Substitutions in a minibinder against a DUF4188 domain-containing protein

The target was a DUF4188 domain-containing protein from Halorussus.

Target sequence: MTDSSRETPDDGRIRAERTTAQLDGEFVVFVIGMRLNRLWKVHKWLPVAAAMPRMLRELDADPESGLLHHESLFGWRLLVSVQYWDSFEELRAYARDLDREHVPAWASYNESSAGTGDVGIFHETYVVEGDDYESLYNDMPRFGLGAAGRLRRADDEVETAGKRLGVADDDLLVGDDGRVGERY

Starting binder: DDFEEEAGVSAEMKFEEKDGKHIITFKMKDENGNEVIVTVIVDKSLSLKEKVKEVRKGMREGIDILKSQ

The predicted pose of the binder on its target:
């Protein structure tokens, strides 16, 4: 049955409408990734690259972790995970837990790659409080923040980015039939 | 990057994982604008040493294709 503390990711259904995500209280956006700077040095980057899916599977199996949702992005030379966490303290607790899957990956990186320029790693952490965010999904399945939280139609009091962020909308352009494609 | 300098090519690489396998795609281009795309699929159960060998083999195959042009 559906877990009452976390939305079931989804059935992949395209929602043919404008939607916006809503979350209560604090949440955290954690962007973590790596760049494969020296391609031939496969022995240096492969162990780190392979660890990212293992860490996410570990987290997906733990309903108490605080991870709400994640998206994996695979660019050229880049592997990036965008993670949505319920709180900074839960993210921090995972990051400091020496029994977790990230420990072997960091050890491998430190032993073979740190300081060499061969493999880059990075992260960015954004603690979001109150209503200091907005999102819009057009004809999307549940995705990103929309998979981490609740979705509603982006109409009425949440029709524009300005309204979602609590900024006045009195300068909206109005065409012959109302709005002209710019409901940001 | 020793690979790109030694081979006289520029290369990009994408790493993915699906169904128990690493899927590694190389896009390589030489100075004449010839391009090759090589995909190496490696079972996750292989040792690190074996995986590295397979990936490098695929990279070499891509270079060989480019030089044959």
């Amino acid at each position: 049955m559906t877990d009452s503390s976390r939305e079931t990711p989804d059935d992949g259904r395209i929602r043919a409408e404008r939607t916006t995500a809503q979350l209560d209280g604090e949440f955290v956006v954690f962007v973590i990734g790596m760049r494969l700077n020296r391609l031939w040095k496969v022995h240096k980057w492969l162990p780190v690259a392979a660890a990212m899916p293992r860490m996410l599977r570990e987290l997906d199996a733990d309903p108490e972790s605080g991870l709400l949702h994640h998206e994996s992005l695979f660019g050229w030379r880049l592997l990036v995970s965008v993670q949505y966490w319920d709180s900074f303290e839960e993210l921090r607790a995972y990051a400091r837990d020496l029994d977790r899957e990230h420990v072997p990956a960091w050890a491998s990186y430190n032993e073979s790659s740190a300081g060499t320029g061969d493999v880059g790693i990075f992260h960015e952490t954004y603690v979001v409080e109150g209503d200091d965010y907005e999102s819009l999904y057009n004809d999307m399945p549940r995705f990103g923040l929309g998979a981490a939280g609740r979705l509603r139609r982006a109409d009425d009091e949440v029709e524009t980015a300005g309204k979602r962020l609590g900024v006045a909308d009195d300068d909206l352009l109005v065409g012959d039939d109302g709005r002209v494609g710019e409901r940001y | 990057d020793d690979f790109e300098e030694e081979a006289g090519v520029s290369a990009e690489m994408k790493f993915e994982e699906k169904d128990g396998k690493h899927i590694i795609t190389f896009k390589m281009k030489d100075e004449n604008g010839n391009e090759v795309i090589v995909t190496v699929i490696v079972d996750k159960s292989l040792s690190l040493k074996e995986k590295v060998k397979e990936v490098r083999k695929g990279m070499r195959e891509g270079i060989d294709i480019l030089k044959s042009q």

All structures and outcomes below came from prediction and may not reflect real binding.

1. The first step put serine in place of the binder's Asp1, a loop residue that lay against target Arg38 and hydrogen-bonded to the Leu39 backbone. Predicted recognition of the target was about equal to that of the starting design, which remained the running best. Ser1 made no lasting contact, while binder Arg60 reached target Trp40. The terminal aspartate's contacts appeared dispensable.

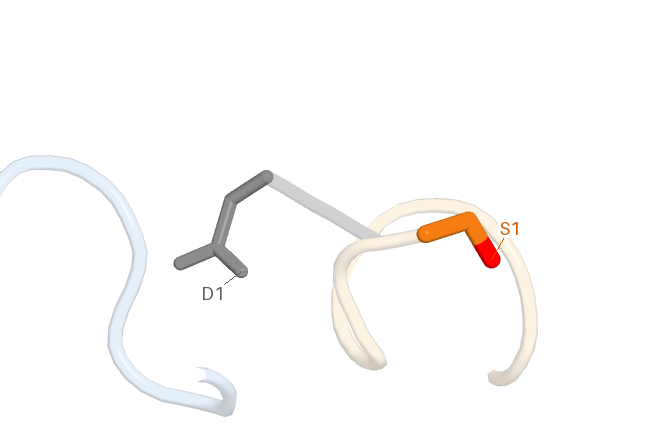
Serine in place of Asp1, with the old binder overlaid on the new pose, the old side chain gray, the new one orange and no target residue (blue elsewhere) near enough to draw. Each close-up shows one of several predicted models, with close polar atoms joined by dashes; the text goes by what most predictions agree on, which may be fewer bonds.

2. The binder's second helix received leucine in place of Val52 and tryptophan in place of both Arg56 and Met59. Val52 had touched target Val42 and His43, Arg56 had hydrogen-bonded to His43 and the Trp40 backbone, and Met59 had rested on Leu39 and Trp40. Binding was expected to fall far below the running best. The variant could not be placed reliably on the target. Three larger side chains may have overcrowded this helix face, though none could be blamed individually.

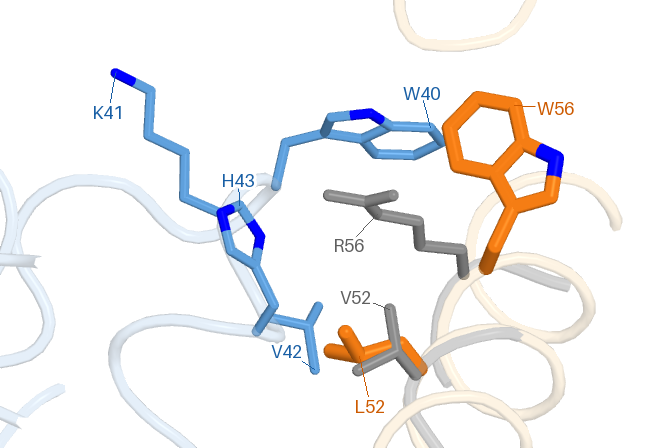
Tryptophan in place of Arg56 and leucine in place of Val52, overlaid on the earlier pose beside target Trp40, Lys41, Val42 and His43.

3. This step put aspartate in place of Glu4, serine in place of Phe15 and phenylalanine in place of Lys27. Glu4 had formed a salt bridge with target Arg77, while the strand residues had packed on the target, Phe15 against Leu46, Ala49 and Leu79 and Lys27 against Trp76. The variant was predicted to underperform the running best by a wide margin. No dependable binding arrangement emerged. A small polar serine would leave Phe15's hydrophobic site unfilled, a plausible cause that was not isolated.

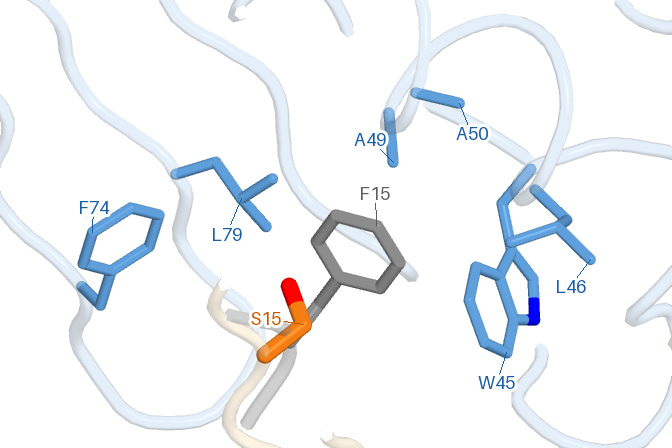
Serine in place of Phe15, overlaid on the earlier pose among target Trp45, Leu46, Ala49, Ala50, Phe74 and Leu79.

4. Lysine was tried in place of the binder's Arg56, which packed on target Trp40 and hydrogen-bonded to its backbone and to His43. This was expected to improve binding, and the variant became the running best. Lys56 gave up those hydrogen bonds in this model but lay against Trp40 and Val42. Binder Val55 also reached target Trp45, and binder Lys14 reached Gly75. The slimmer side chain may have let the helix settle against the nonpolar surface.

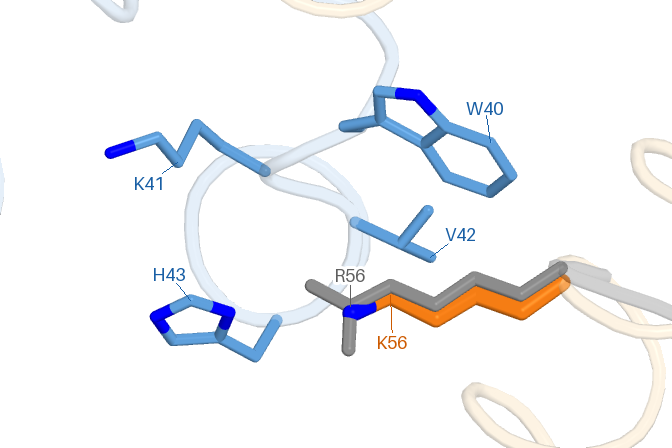
Lysine in place of Arg56, beside target Trp40, Lys41, Val42 and His43.

5. The binder's strands received glycine in place of Met13, methionine in place of Lys14 and tyrosine in place of His22. Met13 had touched target Leu36, Leu39 and Trp45 and bonded backbone to backbone with Arg77. Lys14 had lain along Phe74, Gly75 and Trp76, and His22 against Ala50. Predicted recognition improved, and all three substitutions were carried forward. Gly13 kept only the backbone bond, while Met14 and Tyr22 retained their predecessors' partners. Binder Phe15 gained target Trp45, and binder Ile63 lost Trp40. Removing a side chain may have let the strand sit closer, but the credit could not be divided.

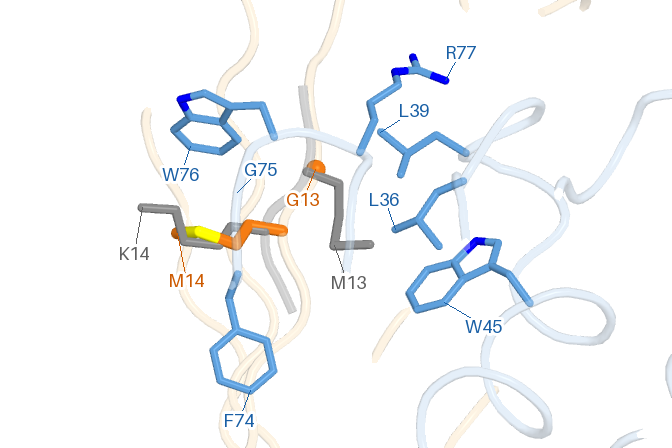
Glycine in place of Met13 and methionine in place of Lys14, near target Leu36, Leu39, Trp45 and Phe74 through Arg77.

6. Leucine was tried in place of Phe3, which lay in the binder's first helix against target Trp40. Binding was expected to stay level with the running best, so the substitution was not kept. Leu3 only grazed Trp40, and binder Glu4 lost its salt bridge to target Arg77. Neither interaction seemed essential.

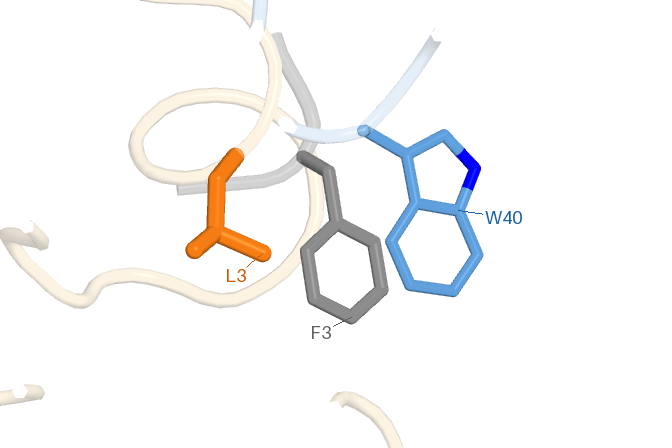
Leucine in place of Phe3, beside target Trp40.

7. This step put alanine in place of Glu17, a first-strand residue that touched target Pro53 and formed a salt bridge with Arg57. The variant roughly matched the running best in predicted binding and was set aside. Ala17 still touched Pro53, and binder Leu48 gained target Leu46. The lost salt bridge apparently contributed little, as is common when water competes for the charges.

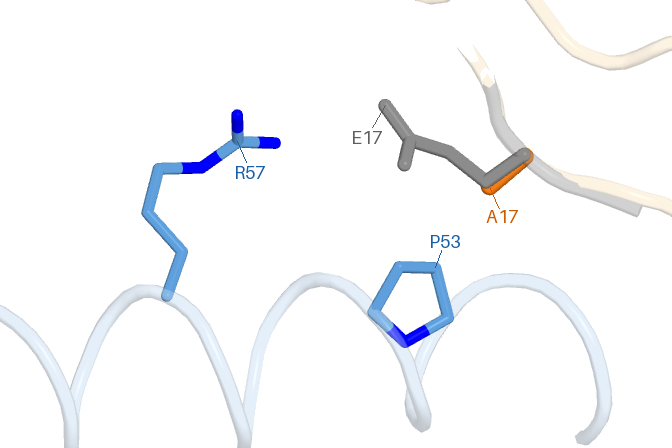
Alanine in place of Glu17, beside target Pro53 and Arg57.

8. Tryptophan was introduced in place of the binder's Phe3, the neighbor of target Trp40. It was expected to leave binding about as it was, and was not retained. Trp3 also rested on Trp40, while binder Phe26 lost contact with target Leu39. Together with the leucine result, this suggested that ring size mattered little here.

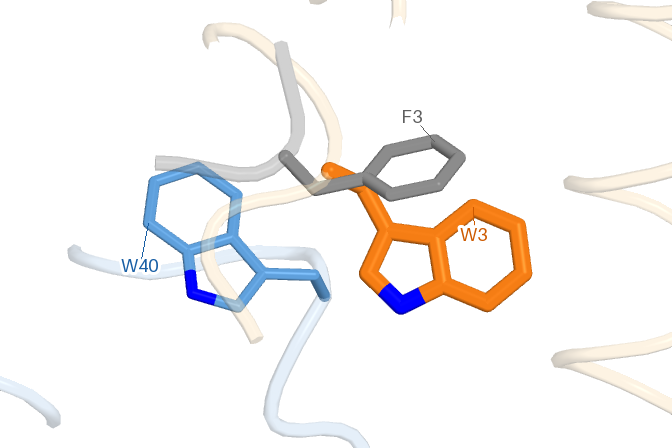
Tryptophan in place of Phe3, beside target Trp40.

9. The binder received tryptophan in place of Asp1 and leucine in place of both Gly13 and Lys27. Asp1 had brushed target Arg38, Leu39 and Trp40, Gly13 had bonded to the Arg77 backbone, and Lys27 had touched Trp76. Predicted recognition was far poorer than in the running best. Trp1 reached Trp40 and Leu13 met Leu36 and Leu79, but Leu27 had no stable partner. Binder residues 11 to 13 lost their hydrogen bonds and salt bridge to Arg77, and Met14 lost Gly75. Since methionine at 13 had allowed backbone pairing, leucine's branched shape or the accompanying substitutions may have disturbed the strand.

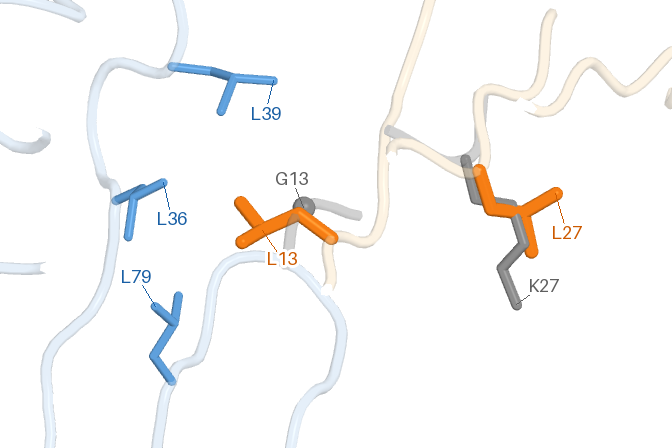
Leucine in place of Gly13 and Lys27, with the old binder overlaid on the new pose near target Leu36, Leu39 and Leu79.

10. This step put methionine in place of Glu12, arginine in place of Glu17 and leucine in place of Lys27. Both Glu12 and Lys27 had packed on target Trp76, and the glutamates had formed salt bridges with Arg77 and Arg57, respectively. Binding was expected to drop steeply relative to the running best. The binder shifted, and Ala11 and Gly13 lost their bonds to target Arg77, with binder Val9 bonding there instead. Met12 only skimmed the target and Arg17 made no lasting contact, although Leu27 still touched Trp76. Losing both acids, with a new positive charge near Arg57, may have pushed the strand out of register.

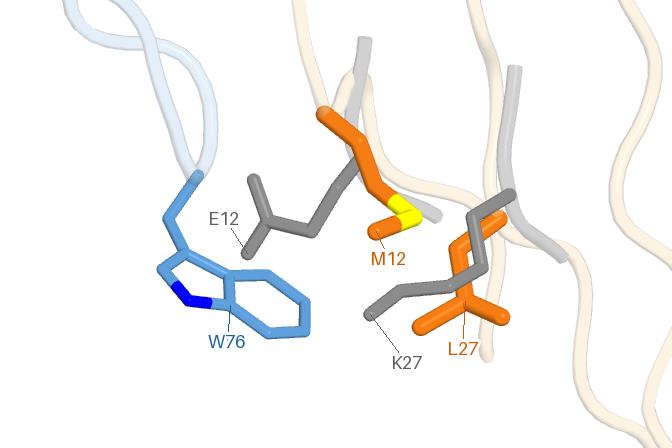
Methionine in place of Glu12 and leucine in place of Lys27, with the old binder overlaid on the new pose near target Trp76.

11. The binder received proline in place of Phe3, lysine in place of Asn32 and tyrosine in place of Met59. Phe3 had touched target Trp40, Met59 had touched Leu39 and Trp40, and the loop residue Asn32 had no regular partner. The variant was predicted to outperform the running best and replaced it. Pro3 and Tyr59 kept those contacts, and Lys32 stayed clear of the target. Binder Asp2 and Glu4 now also lay against Trp40, and binder Phe26 reached Trp45. A reshaped first helix and an aromatic ring at 59 may have enclosed Trp40 more fully, though no substitution was tested alone.

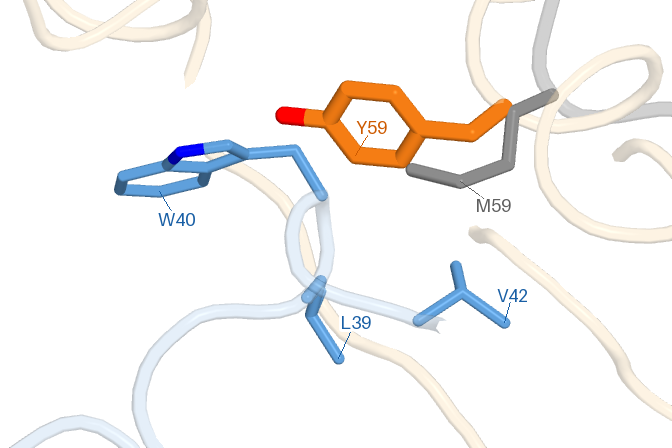
Tyrosine in place of Met59, beside target Leu39, Trp40 and Val42.

12. Arginine was tried in place of the binder's Met14, which lay along target Phe74, Gly75 and Trp76. It was expected to leave binding essentially unchanged, and methionine stayed. Arg14 touched the same residues, as lysine had earlier. A long, flexible side chain seemed sufficient, whether charged or not.

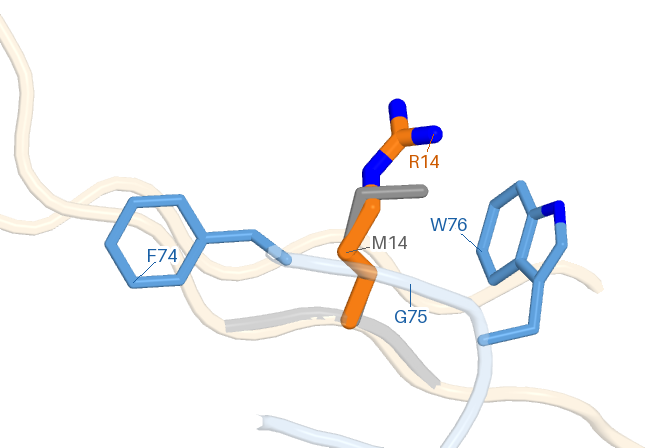
Arginine in place of Met14, along target Phe74, Gly75 and Trp76.

13. This step put glutamate in place of Asp1, which by now only brushed target Trp40. Predicted recognition equaled that of the running best, which was retained. Glu1 made the same glancing contact, consistent with a terminus that contributed little.

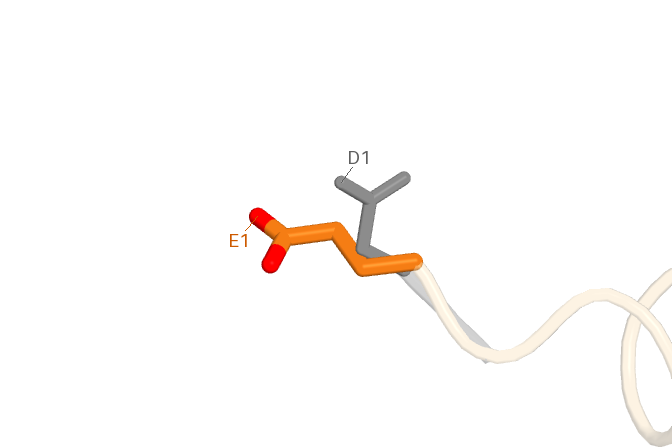
Glutamate in place of Asp1, with no target residue near enough to draw.

14. The binder's strands received serine in place of Glu12, histidine in place of Glu16 and glutamate in place of Lys27. Glu12 had touched target Trp76 and paired with Arg77, Glu16 had touched Phe74, and Lys27 had touched Trp76. Binding was expected to decrease sharply relative to the running best. The new residues still met the same aromatic rings, but Ser12 no longer engaged Arg77. The missing salt bridge was a likely contributor, as was replacing lysine with an acid beside an electron-rich tryptophan ring.

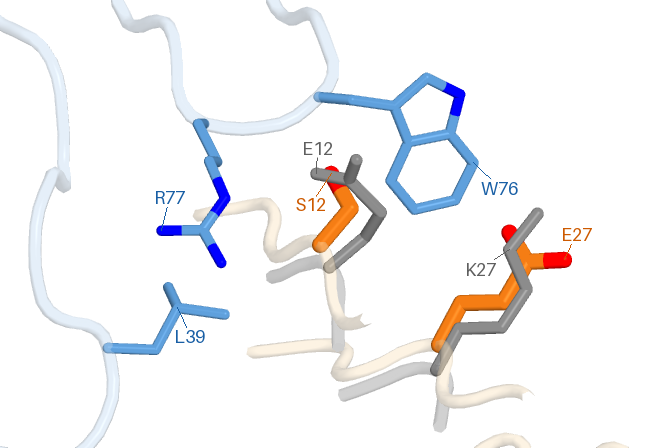
Serine in place of Glu12 and glutamate in place of Lys27, near target Leu39, Trp76 and Arg77.

15. This step put leucine in place of Phe15 and tryptophan in place of both Lys56 and Tyr59. Phe15 had nestled among target Trp45, Leu46, Ala49, Ala50, Phe74 and Leu79. Lys56 had touched Val42 and by now hydrogen-bonded to His43, while Tyr59 had covered Leu39 and Trp40. The variant fell far short of the running best in predicted binding. Leu15 reached only Trp45 and Leu79, and binder Met14 lost Phe74. Trp56 exchanged lysine's partners for Trp40, and Trp59 kept tyrosine's. An underfilled pocket and a bulkier helix face may both have contributed.

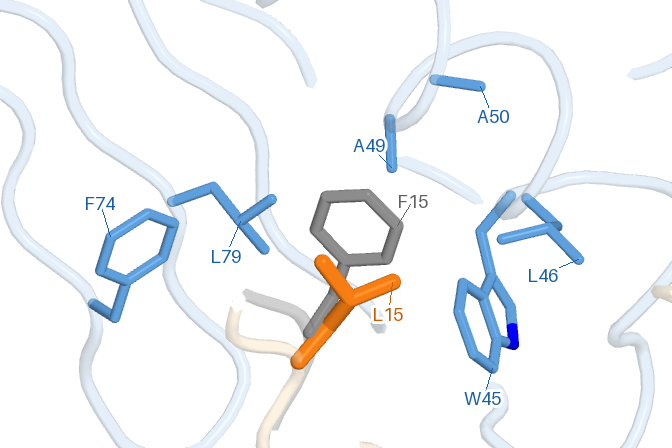
Leucine in place of Phe15, among target Trp45, Leu46, Ala49, Ala50, Phe74 and Leu79.

16. Leucine in place of the binder's Phe15 was then tried alone, in the same hydrophobic pocket. It was expected to weaken binding, though less than the preceding combination, and was discarded. Leu15 again touched only target Trp45 and Leu79. Binder Phe26 lost Trp45, while binder Leu48 gained Leu46. Leucine was probably too small to span the pocket, and the milder loss suggested that the two tryptophans had added a cost of their own.

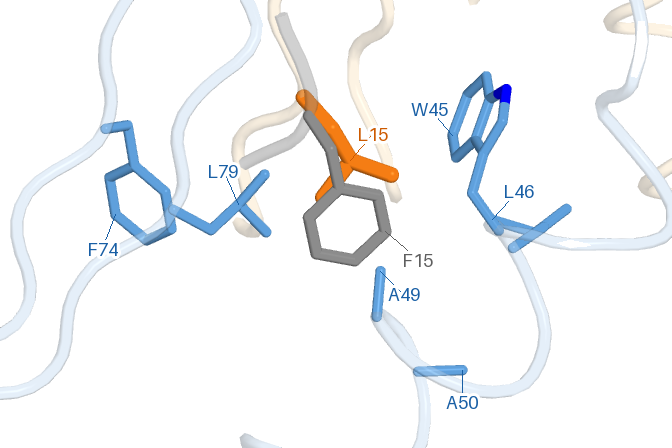
Leucine alone in place of Phe15, among target Trp45, Leu46, Ala49, Ala50, Phe74 and Leu79.

17. The binder received lysine in place of Pro3, glutamine in place of Ala11 and tyrosine in place of Phe15. Pro3 had touched target Trp40, Ala11 had hydrogen-bonded through its backbone to Arg77, and Phe15 had filled the pocket. Predicted recognition was much poorer than in the running best. Gln11 kept the bond and Tyr15 kept the pocket contacts except Ala50, but Lys3 left Trp40. Binder Tyr59 lost Leu39 and binder Phe26 lost Trp45, while Asp2 gained a salt bridge to target Arg38. Burying a hydroxyl among nonpolar residues may have been costly, although looser packing around Trp40 could also have mattered.

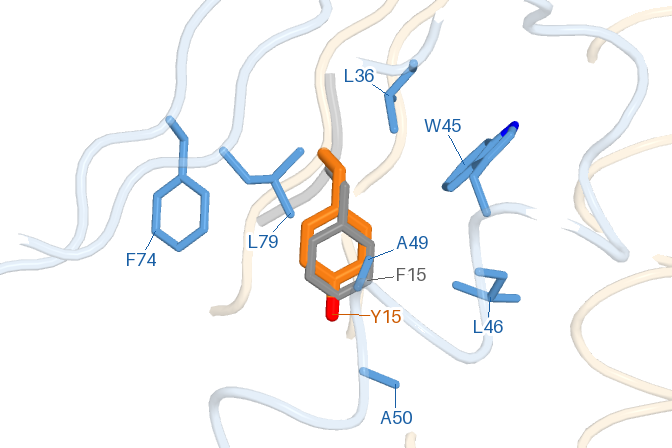
Tyrosine in place of Phe15, among target Leu36, Trp45, Leu46, Ala49, Ala50, Phe74 and Leu79.

18. Arginine was tried in place of Lys51, which sat in the binder's second helix and just reached target Leu46. Binding was expected to stay level with the running best, and lysine was kept. Arg51 made equally slight contact, as might be expected of a conservative exchange at the interface rim.

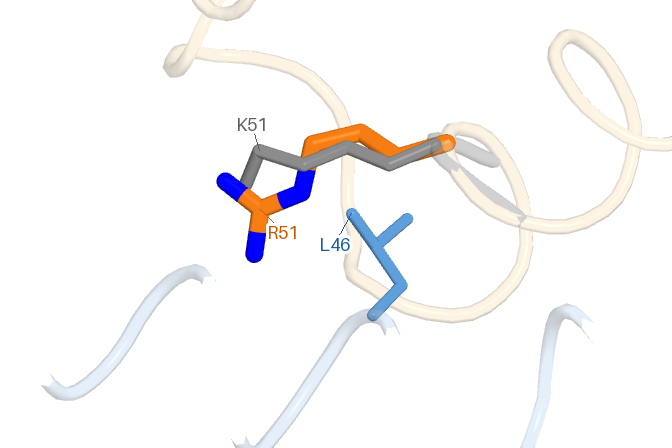
Arginine in place of Lys51, beside target Leu46.

The best design overall came from step 11 and was predicted to bind far better than the start, with a confidently modelled interface. It carried Pro3, Gly13, Met14, Tyr22, Lys32, Lys56 and Tyr59.

Final binder: DDPEEEAGVSAEGMFEEKDGKYIITFKMKDEKGNEVIVTVIVDKSLSLKEKVKEVKKGYREGIDILKSQ

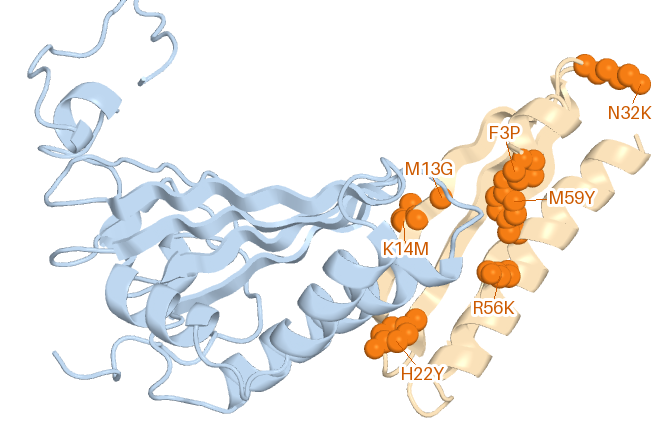
The final complex, with the target pale blue, the binder pale orange and side chains differing from the start as orange spheres.

The predictions favored a binder whose first strand stayed paired with target Arg77 through the backbones of residues 11 and 13. The best design had glycine at 13, an acidic Glu12 beside Arg77, and long side chains at 14 and 27 against Trp76. Phenylalanine was preferred at 15, where it filled the target's pocket between Trp45, Ala49, Phe74 and Leu79. On the second helix, the predictions favored slender lysine over arginine at 56, near target Val42 and His43. Valines at 52 and 55 covered Val42, while Tyr59 and Pro3, introduced together, flanked Trp40. Binder positions 1 and 51 tolerated modest changes, and the salt bridge from Glu17 appeared optional.

The clearest thing to avoid was shrinking Phe15. Predicted binding also fell with polar groups at 15, leucine at 13, tryptophans at 56 and 59, and replacement of Glu12 or Lys27, but these were seen only in combinations, so their individual costs remained uncertain.